# Side-chain substitutions in a minibinder against the ATP-cone domain of NrdR

A lone histidine stood out among the valines, serines and arginines of a largely helical site on the ATP-cone domain of NrdR, a transcriptional repressor from *Xylella fastidiosa*. Variants of a 90-residue minibinder were compared at this site. All structures were computed rather than measured, and every effect on binding was inferred from how the modelled interface was rated.

Target sequence: PVIIKKDGGREAFDGRKLRTSFDRALQKRPVAEERIEMAMRAVIHRLRMAGEREVPSIVVGECVMAELRKLDHVGYVRFASVYRSFQDVAD

Starting binder sequence: MSEAEEAQMKREIKIAIEVIQEFAREAKEGKISKEELKRKASILFIDLLSTFPGLSLQTSKETYEELKKLGLGEIAEGFLEVRRRLKAMQ

This is the structural model for those sequences.
């Protein structure tokens, strides 16, 4: 799908960017590669099942947070703290 | 530390406390033990305090008091213990 960024810009969904998000949040965390890959597939699956051609980046971020919460709470806190700062500014 | 780093730190503290409250609810429901609750909280505190080694005494006190207000007194003591141990390693 196409991702609508908070500034209105558009870009194609990029699985490499998704992987980078997980890698940054889970840096130095003991999370098996297989679990990360399954979490990435779960994000992609949920975006696909929503059926939208265009998806706001906030929705993608929420999917990532939900998966990180299941994988590693430290990773979740790291990601959520950065992500929610964007929402505070926008409000 | 910079103003932006301090704001980030306070957001991480806030979210970590929210996660600990979820662990506390699980412990109250018997899904995890009190010892597991303490262990999970310690993991979050170690990461937070290692990421922000310049955490001020005032922010530490505020974090401690917030945890106590939430009925998490043993967790609040754990936060101070982690802080003390990490400072001793410097």

The binder's first helix supplied most of the starting interface, while its second contributed Leu44 and Asp47. Each candidate was made from, and compared with, the best design up to that point, here called the template.

## 1. Ile15Val

With Ile15Val in its first helix, the binder was predicted to bind better. Isoleucine had rested against the target's Val77, Ala80, Ser81 and Arg84, and valine kept all of these contacts except that with Arg84. Shorter by one carbon but still nonpolar, it may have fitted more comfortably between the helices. This candidate became the template.

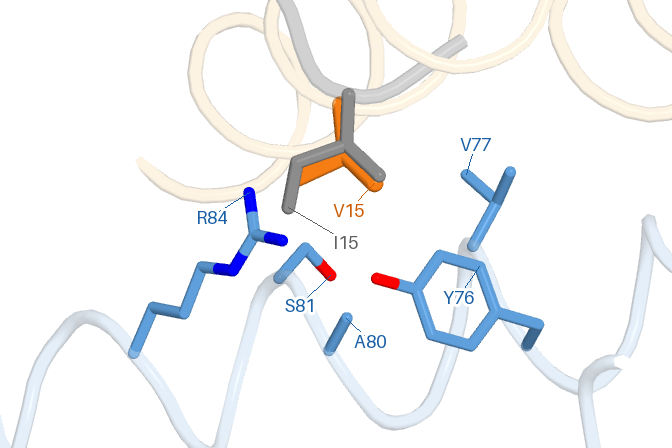
Ile15Val, with the old side chain in gray, the new one in orange, and target residues Tyr76, Val77, Ala80, Ser81 and Arg84 in blue. Here and below, any dashes link polar atoms that lie close in one sampled model; the text follows the consensus of the predictions, so the two can differ.

## 2. Ala16Met

Ala16Met, one position further along, left predicted binding about the same. Alanine had sat against the target's Val77, whereas methionine only grazed it. The longer, flexible side chain was apparently accommodated without adding useful packing, and the template kept alanine.

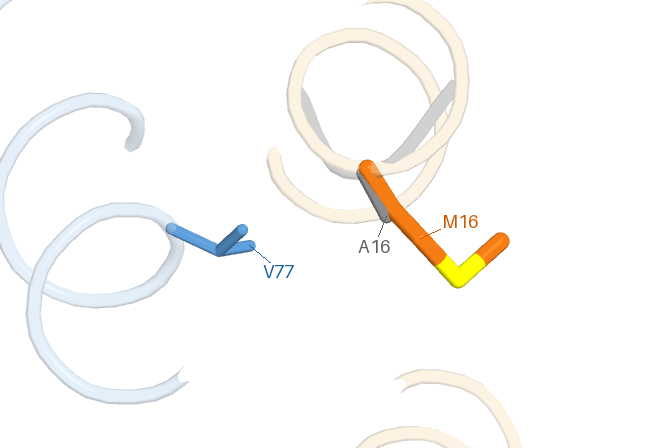
Ala16Met beside the target's Val77.

## 3. Ala16Thr

The Ala16Thr candidate was expected to be a weaker binder and was set aside. Like methionine, threonine retained little of alanine's contact with the target's Val77, so that loss alone could not explain the difference. Its polar hydroxyl or its branching near the backbone, which helices tend to disfavor, may have been responsible.

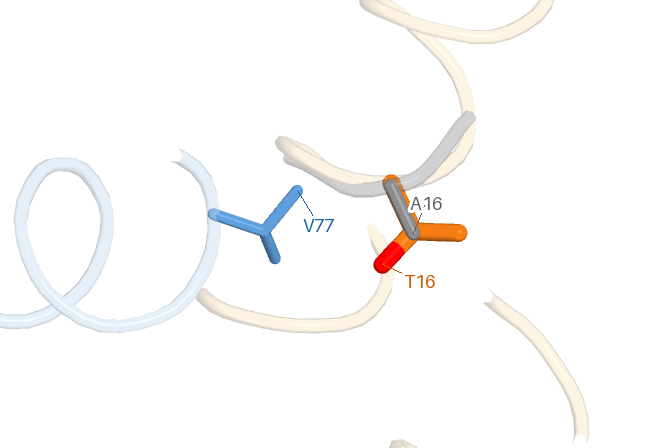
Ala16Thr with the target's Val77.

## 4. Asp47Trp

Asp47Trp, in the second helix, gave a candidate predicted to bind far worse. Aspartate had lain against the target's Val74 and formed a salt bridge with its Arg78. With tryptophan, the binder could not be placed reliably on the target. Loss of the charge pair and the bulk of the indole ring were both plausible causes, and aspartate was retained.

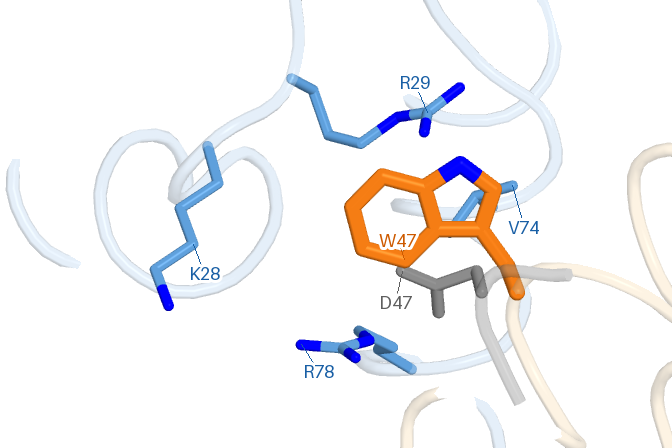
Asp47Trp with target residues Lys28, Arg29, Val74 and Arg78.

## 5. Glu22Arg

A far weaker binder was expected from Glu22Arg in the first helix. The template's glutamate formed a salt bridge with the target's Arg69, but the candidate yielded no dependable model of the complex. Reversing the charge probably turned an attraction into a repulsion between two arginines. The substitution was dropped.

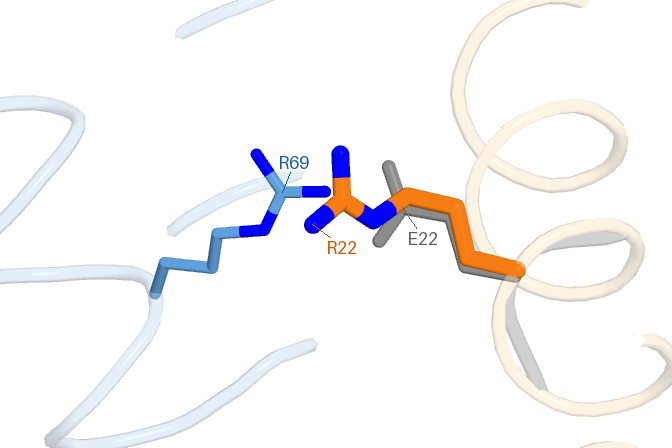
Glu22Arg, laid onto the template's pose, with the target's Arg69.

## 6. Arg11Lys and Glu12Ile

The candidate combining Arg11Lys and Glu12Ile was predicted to bind far worse. In the template's first helix, Arg11 hydrogen-bonded to the backbone of the target's Ser81 and touched its Ser85, while Glu12 leaned on the same Ser81. The candidate's placement was too uncertain for new contacts to be read. Lysine kept the charge but had less reach and hydrogen-bonding capacity, and isoleucine removed a polar group near a serine. Either change could have mattered, and neither was kept.

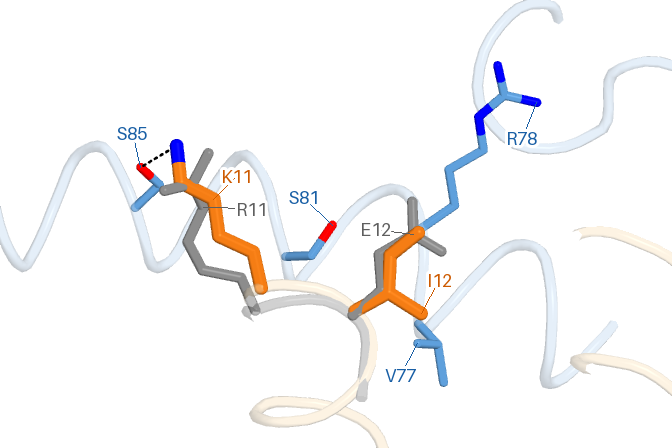
Arg11Lys and Glu12Ile with target residues Val77, Arg78, Ser81 and Ser85.

## 7. Met9Ala

Met9Ala was expected to make a stronger binder. Neither side chain at this first-helix position made consistent contact with the target, but the binder's Glu12 regained a contact with the target's Val77 that it had made in the starting design. The benefit was presumably indirect, perhaps a small shift in how the helix settled. Ala9 joined Val15 in the template.

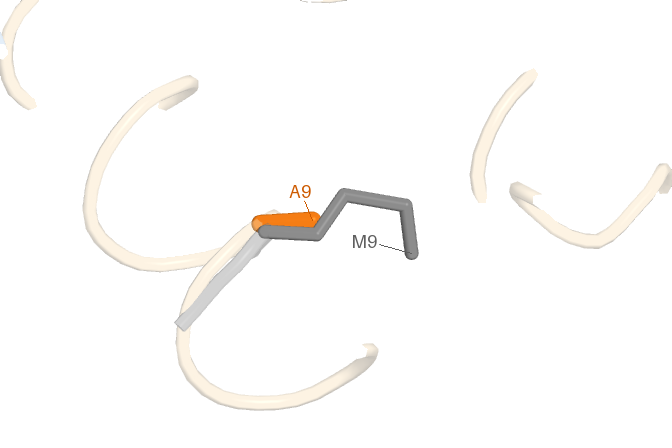
Met9Ala, with no target residue near enough to be drawn.

## 8. Glu12Gln and Ile46Thr

Together, Glu12Gln and Ile46Thr produced a candidate predicted to bind better. In the binder's first helix, Gln12 preserved glutamate's contacts with the target's Val77 and Ser81 and also reached its Arg78. Position 46, in the second helix, had no lasting contact with the target before or after. A neutral amide may have suited the partly nonpolar surface better than a carboxylate, although the pairing prevented credit from going to either substitution. Both were carried forward.

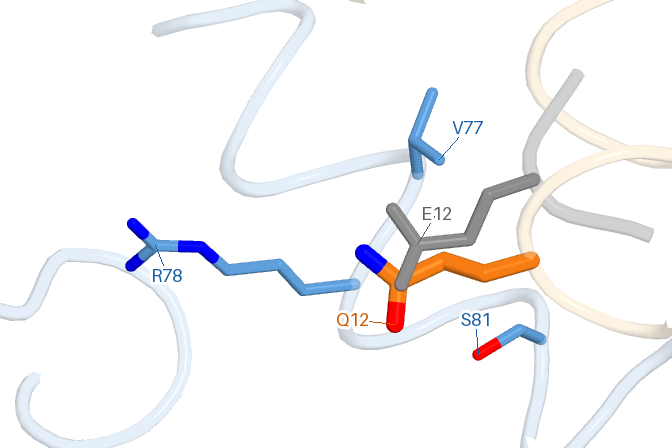
Glu12Gln with target residues Val77, Arg78 and Ser81.

## 9. Gln8Phe and Glu18Asp

With Gln8Phe and Glu18Asp, both in the first helix, the binder was predicted to bind worse. Phenylalanine exchanged glutamine's hydrogen bond to the target's Ser81 for nonpolar contact with its Val82. Aspartate maintained glutamate's salt bridge to the target's Arg84, though with a shorter side chain. The cost could have come from the missing hydrogen bond, a less favorable bridge geometry or both. The template was unchanged.

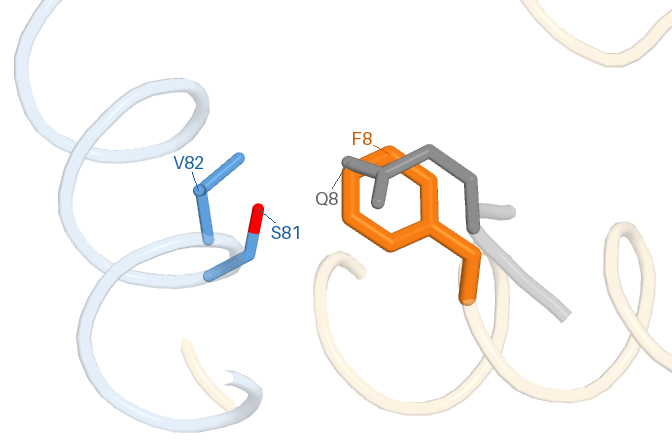
Gln8Phe beside the target's Ser81 and Val82.

## 10. Ser60Ile

The Ser60Ile candidate was expected to bind about as well as the template. The position lay in the binder's third helix, where neither serine nor isoleucine steadily engaged the target. The added nonpolar surface thus appeared to have no partner across the interface, and the substitution was not adopted.

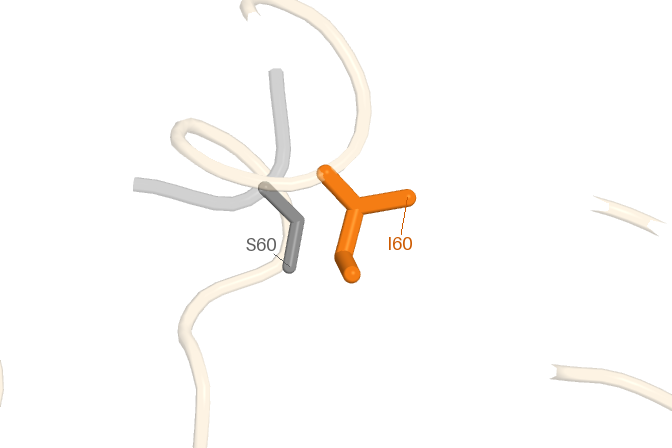
Ser60Ile, with no target residue close enough to be shown.

## 11. Glu18Lys and Phe23Asp

Glu18Lys and Phe23Asp, made together in the first helix, were expected to give a weaker binder. Lysine lost glutamate's salt bridge with the target's Arg84 and found no stable replacement, consistent with putting one positive charge near another. Aspartate scarcely reached the target's His73, against which the phenylalanine ring had rested. The two effects could not be separated in this candidate, and both substitutions were discarded.

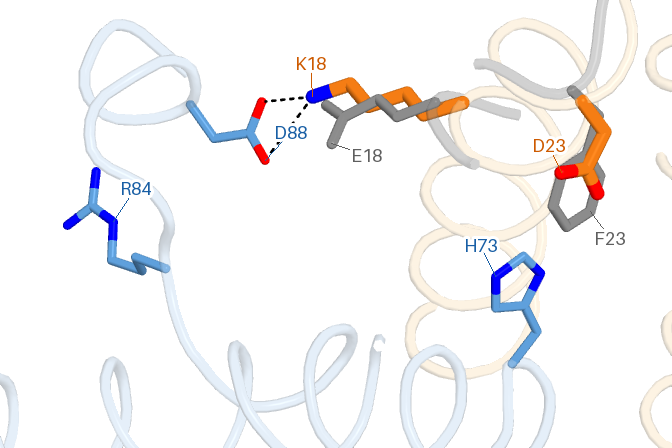
Glu18Lys and Phe23Asp with target residues His73, Arg84 and Asp88.

## 12. Ala16Lys

The binder carrying Ala16Lys was predicted to bind far worse. Alanine had faced the target's Val77, and with lysine in its place no trustworthy bound arrangement emerged. Because the similarly long methionine had been tolerated, size alone was an unlikely cause. A penalty for placing polar or charged groups beside a nonpolar valine would fit the results for methionine, threonine and lysine alike. Alanine stayed.

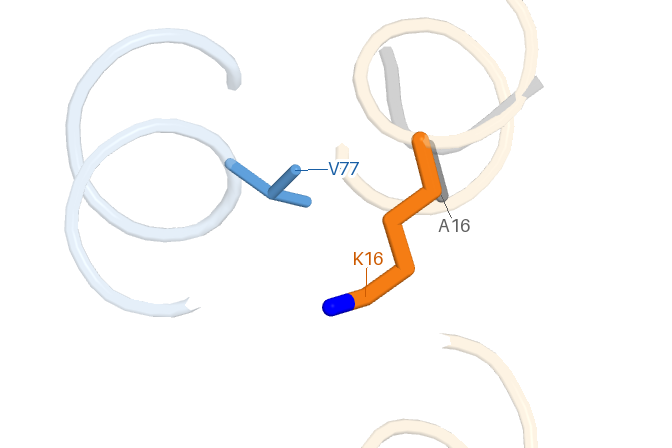
Ala16Lys, superimposed on the template's pose, with the target's Val77.

## 13. Phe23Asn

Phe23Asn made no appreciable difference to predicted binding and was not carried forward. Asparagine only brushed the target's His73, so the fuller contact made by phenylalanine seemed dispensable. This pointed toward Glu18Lys as the liability in candidate 11, although the charged aspartate used there need not have behaved like asparagine.

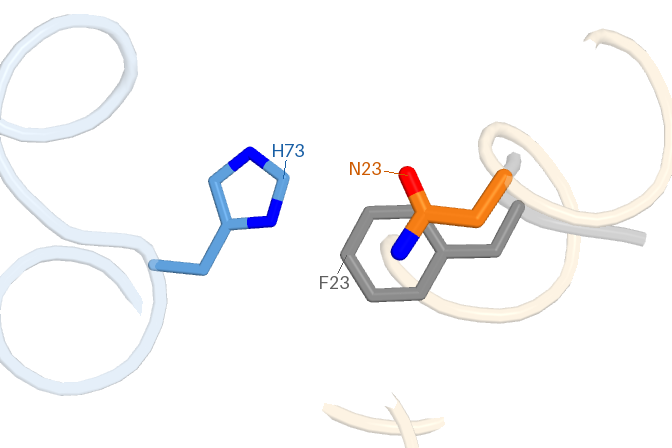
Phe23Asn beside the target's His73.

## 14. Gln8Arg and Val19Leu

With Gln8Arg and Val19Leu in the first helix, the candidate was expected to be neither a stronger nor a weaker binder. Arginine gave up glutamine's hydrogen bond to the target's Ser81 and made no persistent contact. Leucine still met the target's His73 and Tyr76 but no longer its Val77, and the binder's Val15 lost a contact with Tyr76 that it had made in the template. The contacts did not explain why these losses were tolerated. Neither substitution was adopted.

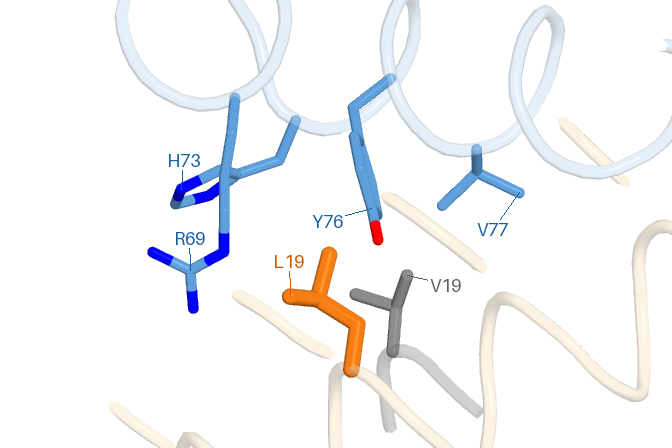
Val19Leu with target residues Arg69, His73, Tyr76 and Val77.

## 15. Phe23Leu

The Phe23Leu candidate was predicted to bind much as the template did. Leucine lay against the target's His73, as phenylalanine had. Along with the asparagine result, this suggested that the histidine did not require an aromatic partner at this position. Phenylalanine remained in the template.

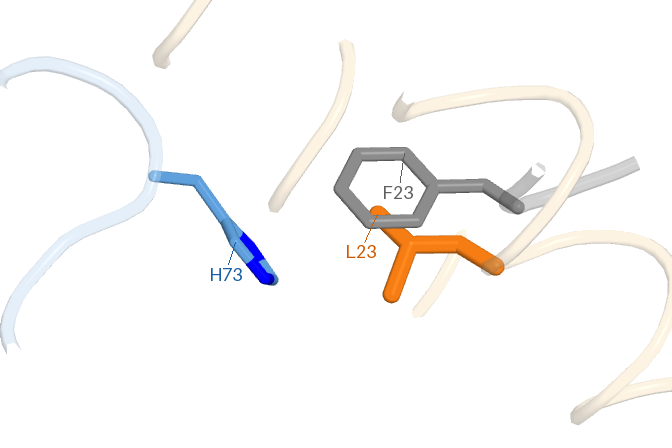
Phe23Leu with the target's His73.

## 16. Asp47Asn

A weaker binder was expected from Asp47Asn. Asparagine preserved the contact with the target's Val74, but the salt bridge to its Arg78 became a hydrogen bond. Elsewhere, the binder's Gln8 lost its hydrogen bond to the target's Ser81. Since asparagine and aspartate are nearly the same size, the negative charge probably mattered, in agreement with the tryptophan result. The template kept aspartate.

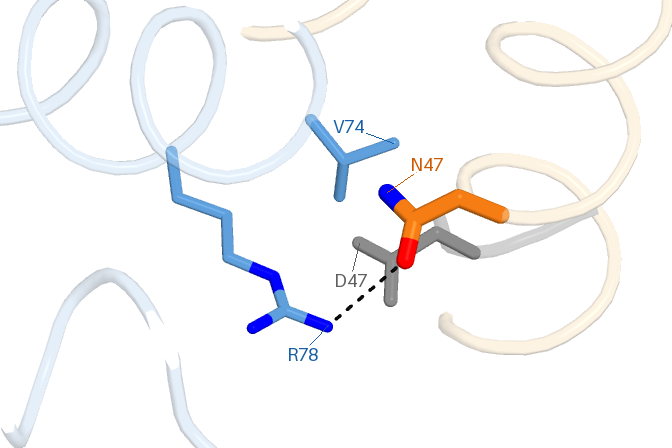
Asp47Asn beside the target's Val74 and Arg78.

## 17. Ala16Lys and Phe23Asn

Combining Ala16Lys with Phe23Asn gave a candidate predicted to bind far worse. The template's alanine and phenylalanine had touched the target's Val77 and His73, respectively, but the new complex could not be modelled with confidence. Each substitution had been tried alone on this template, where lysine was similarly damaging and asparagine was neutral, so Ala16Lys was the likely cause. The pair was rejected.

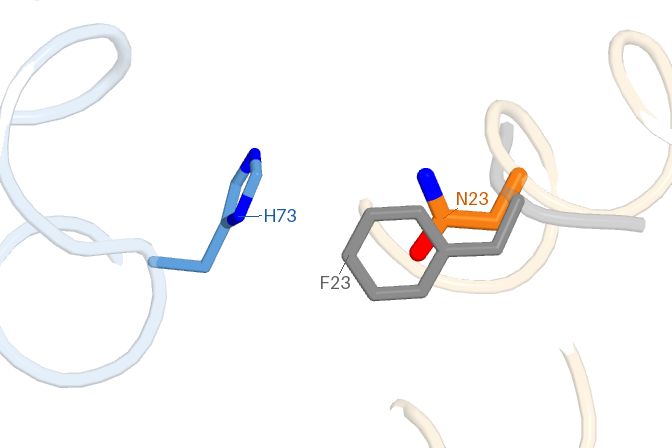
Phe23Asn in the doubly substituted candidate, laid onto the template's pose, with the target's His73.

## The final design and the preferences of the site

The best design overall was candidate 8, which carried Met9Ala, Glu12Gln, Ile15Val and Ile46Thr. It was predicted to bind far better than the starting design, and its interface was modelled with confidence.

Final binder sequence: MSEAEEAQAKRQIKVAIEVIQEFAREAKEGKISKEELKRKASILFTDLLSTFPGLSLQTSKETYEELKKLGLGEIAEGFLEVRRRLKAMQ

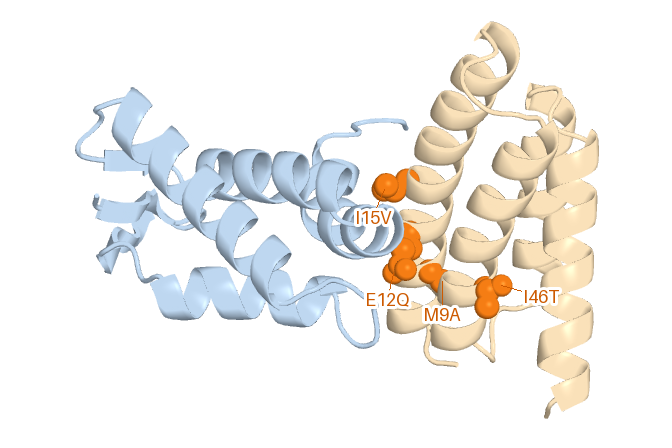
The whole final complex, with the target in pale blue, the binder in pale orange and the side chains that differ from the start as orange spheres.

The predictions favored compact nonpolar side chains around the target's Val77, supplied by the binder's Val15, Ala16 and Val19. Valine was preferred to isoleucine at position 15, and position 16 accepted methionine without benefit. The binder's Leu44, which was never varied, extended this surface to the target's His73 and Val74. Binder position 23 was more permissive, accepting leucine or asparagine in place of phenylalanine.

Around this center, the favored design paired the binder's Glu18, Glu22 and Asp47 with the target's Arg84, Arg69 and Arg78, respectively. Single substitutions supported acidic side chains at positions 22 and 47, whereas position 18 was changed only in pairs. The binder's polar Gln8, Arg11 and Gln12 covered the region around the target's Ser81 and Ser85, although their individual contributions were likewise unresolved. Outside the direct contacts, alanine was preferred to methionine at binder position 9.

The predictions argued most clearly against threonine or lysine at binder position 16, a reversed charge at position 22, and a neutral or bulky replacement for Asp47. They favored a closely fitted nonpolar center, bordered by polar groups facing the target's serines and acidic groups facing its arginines.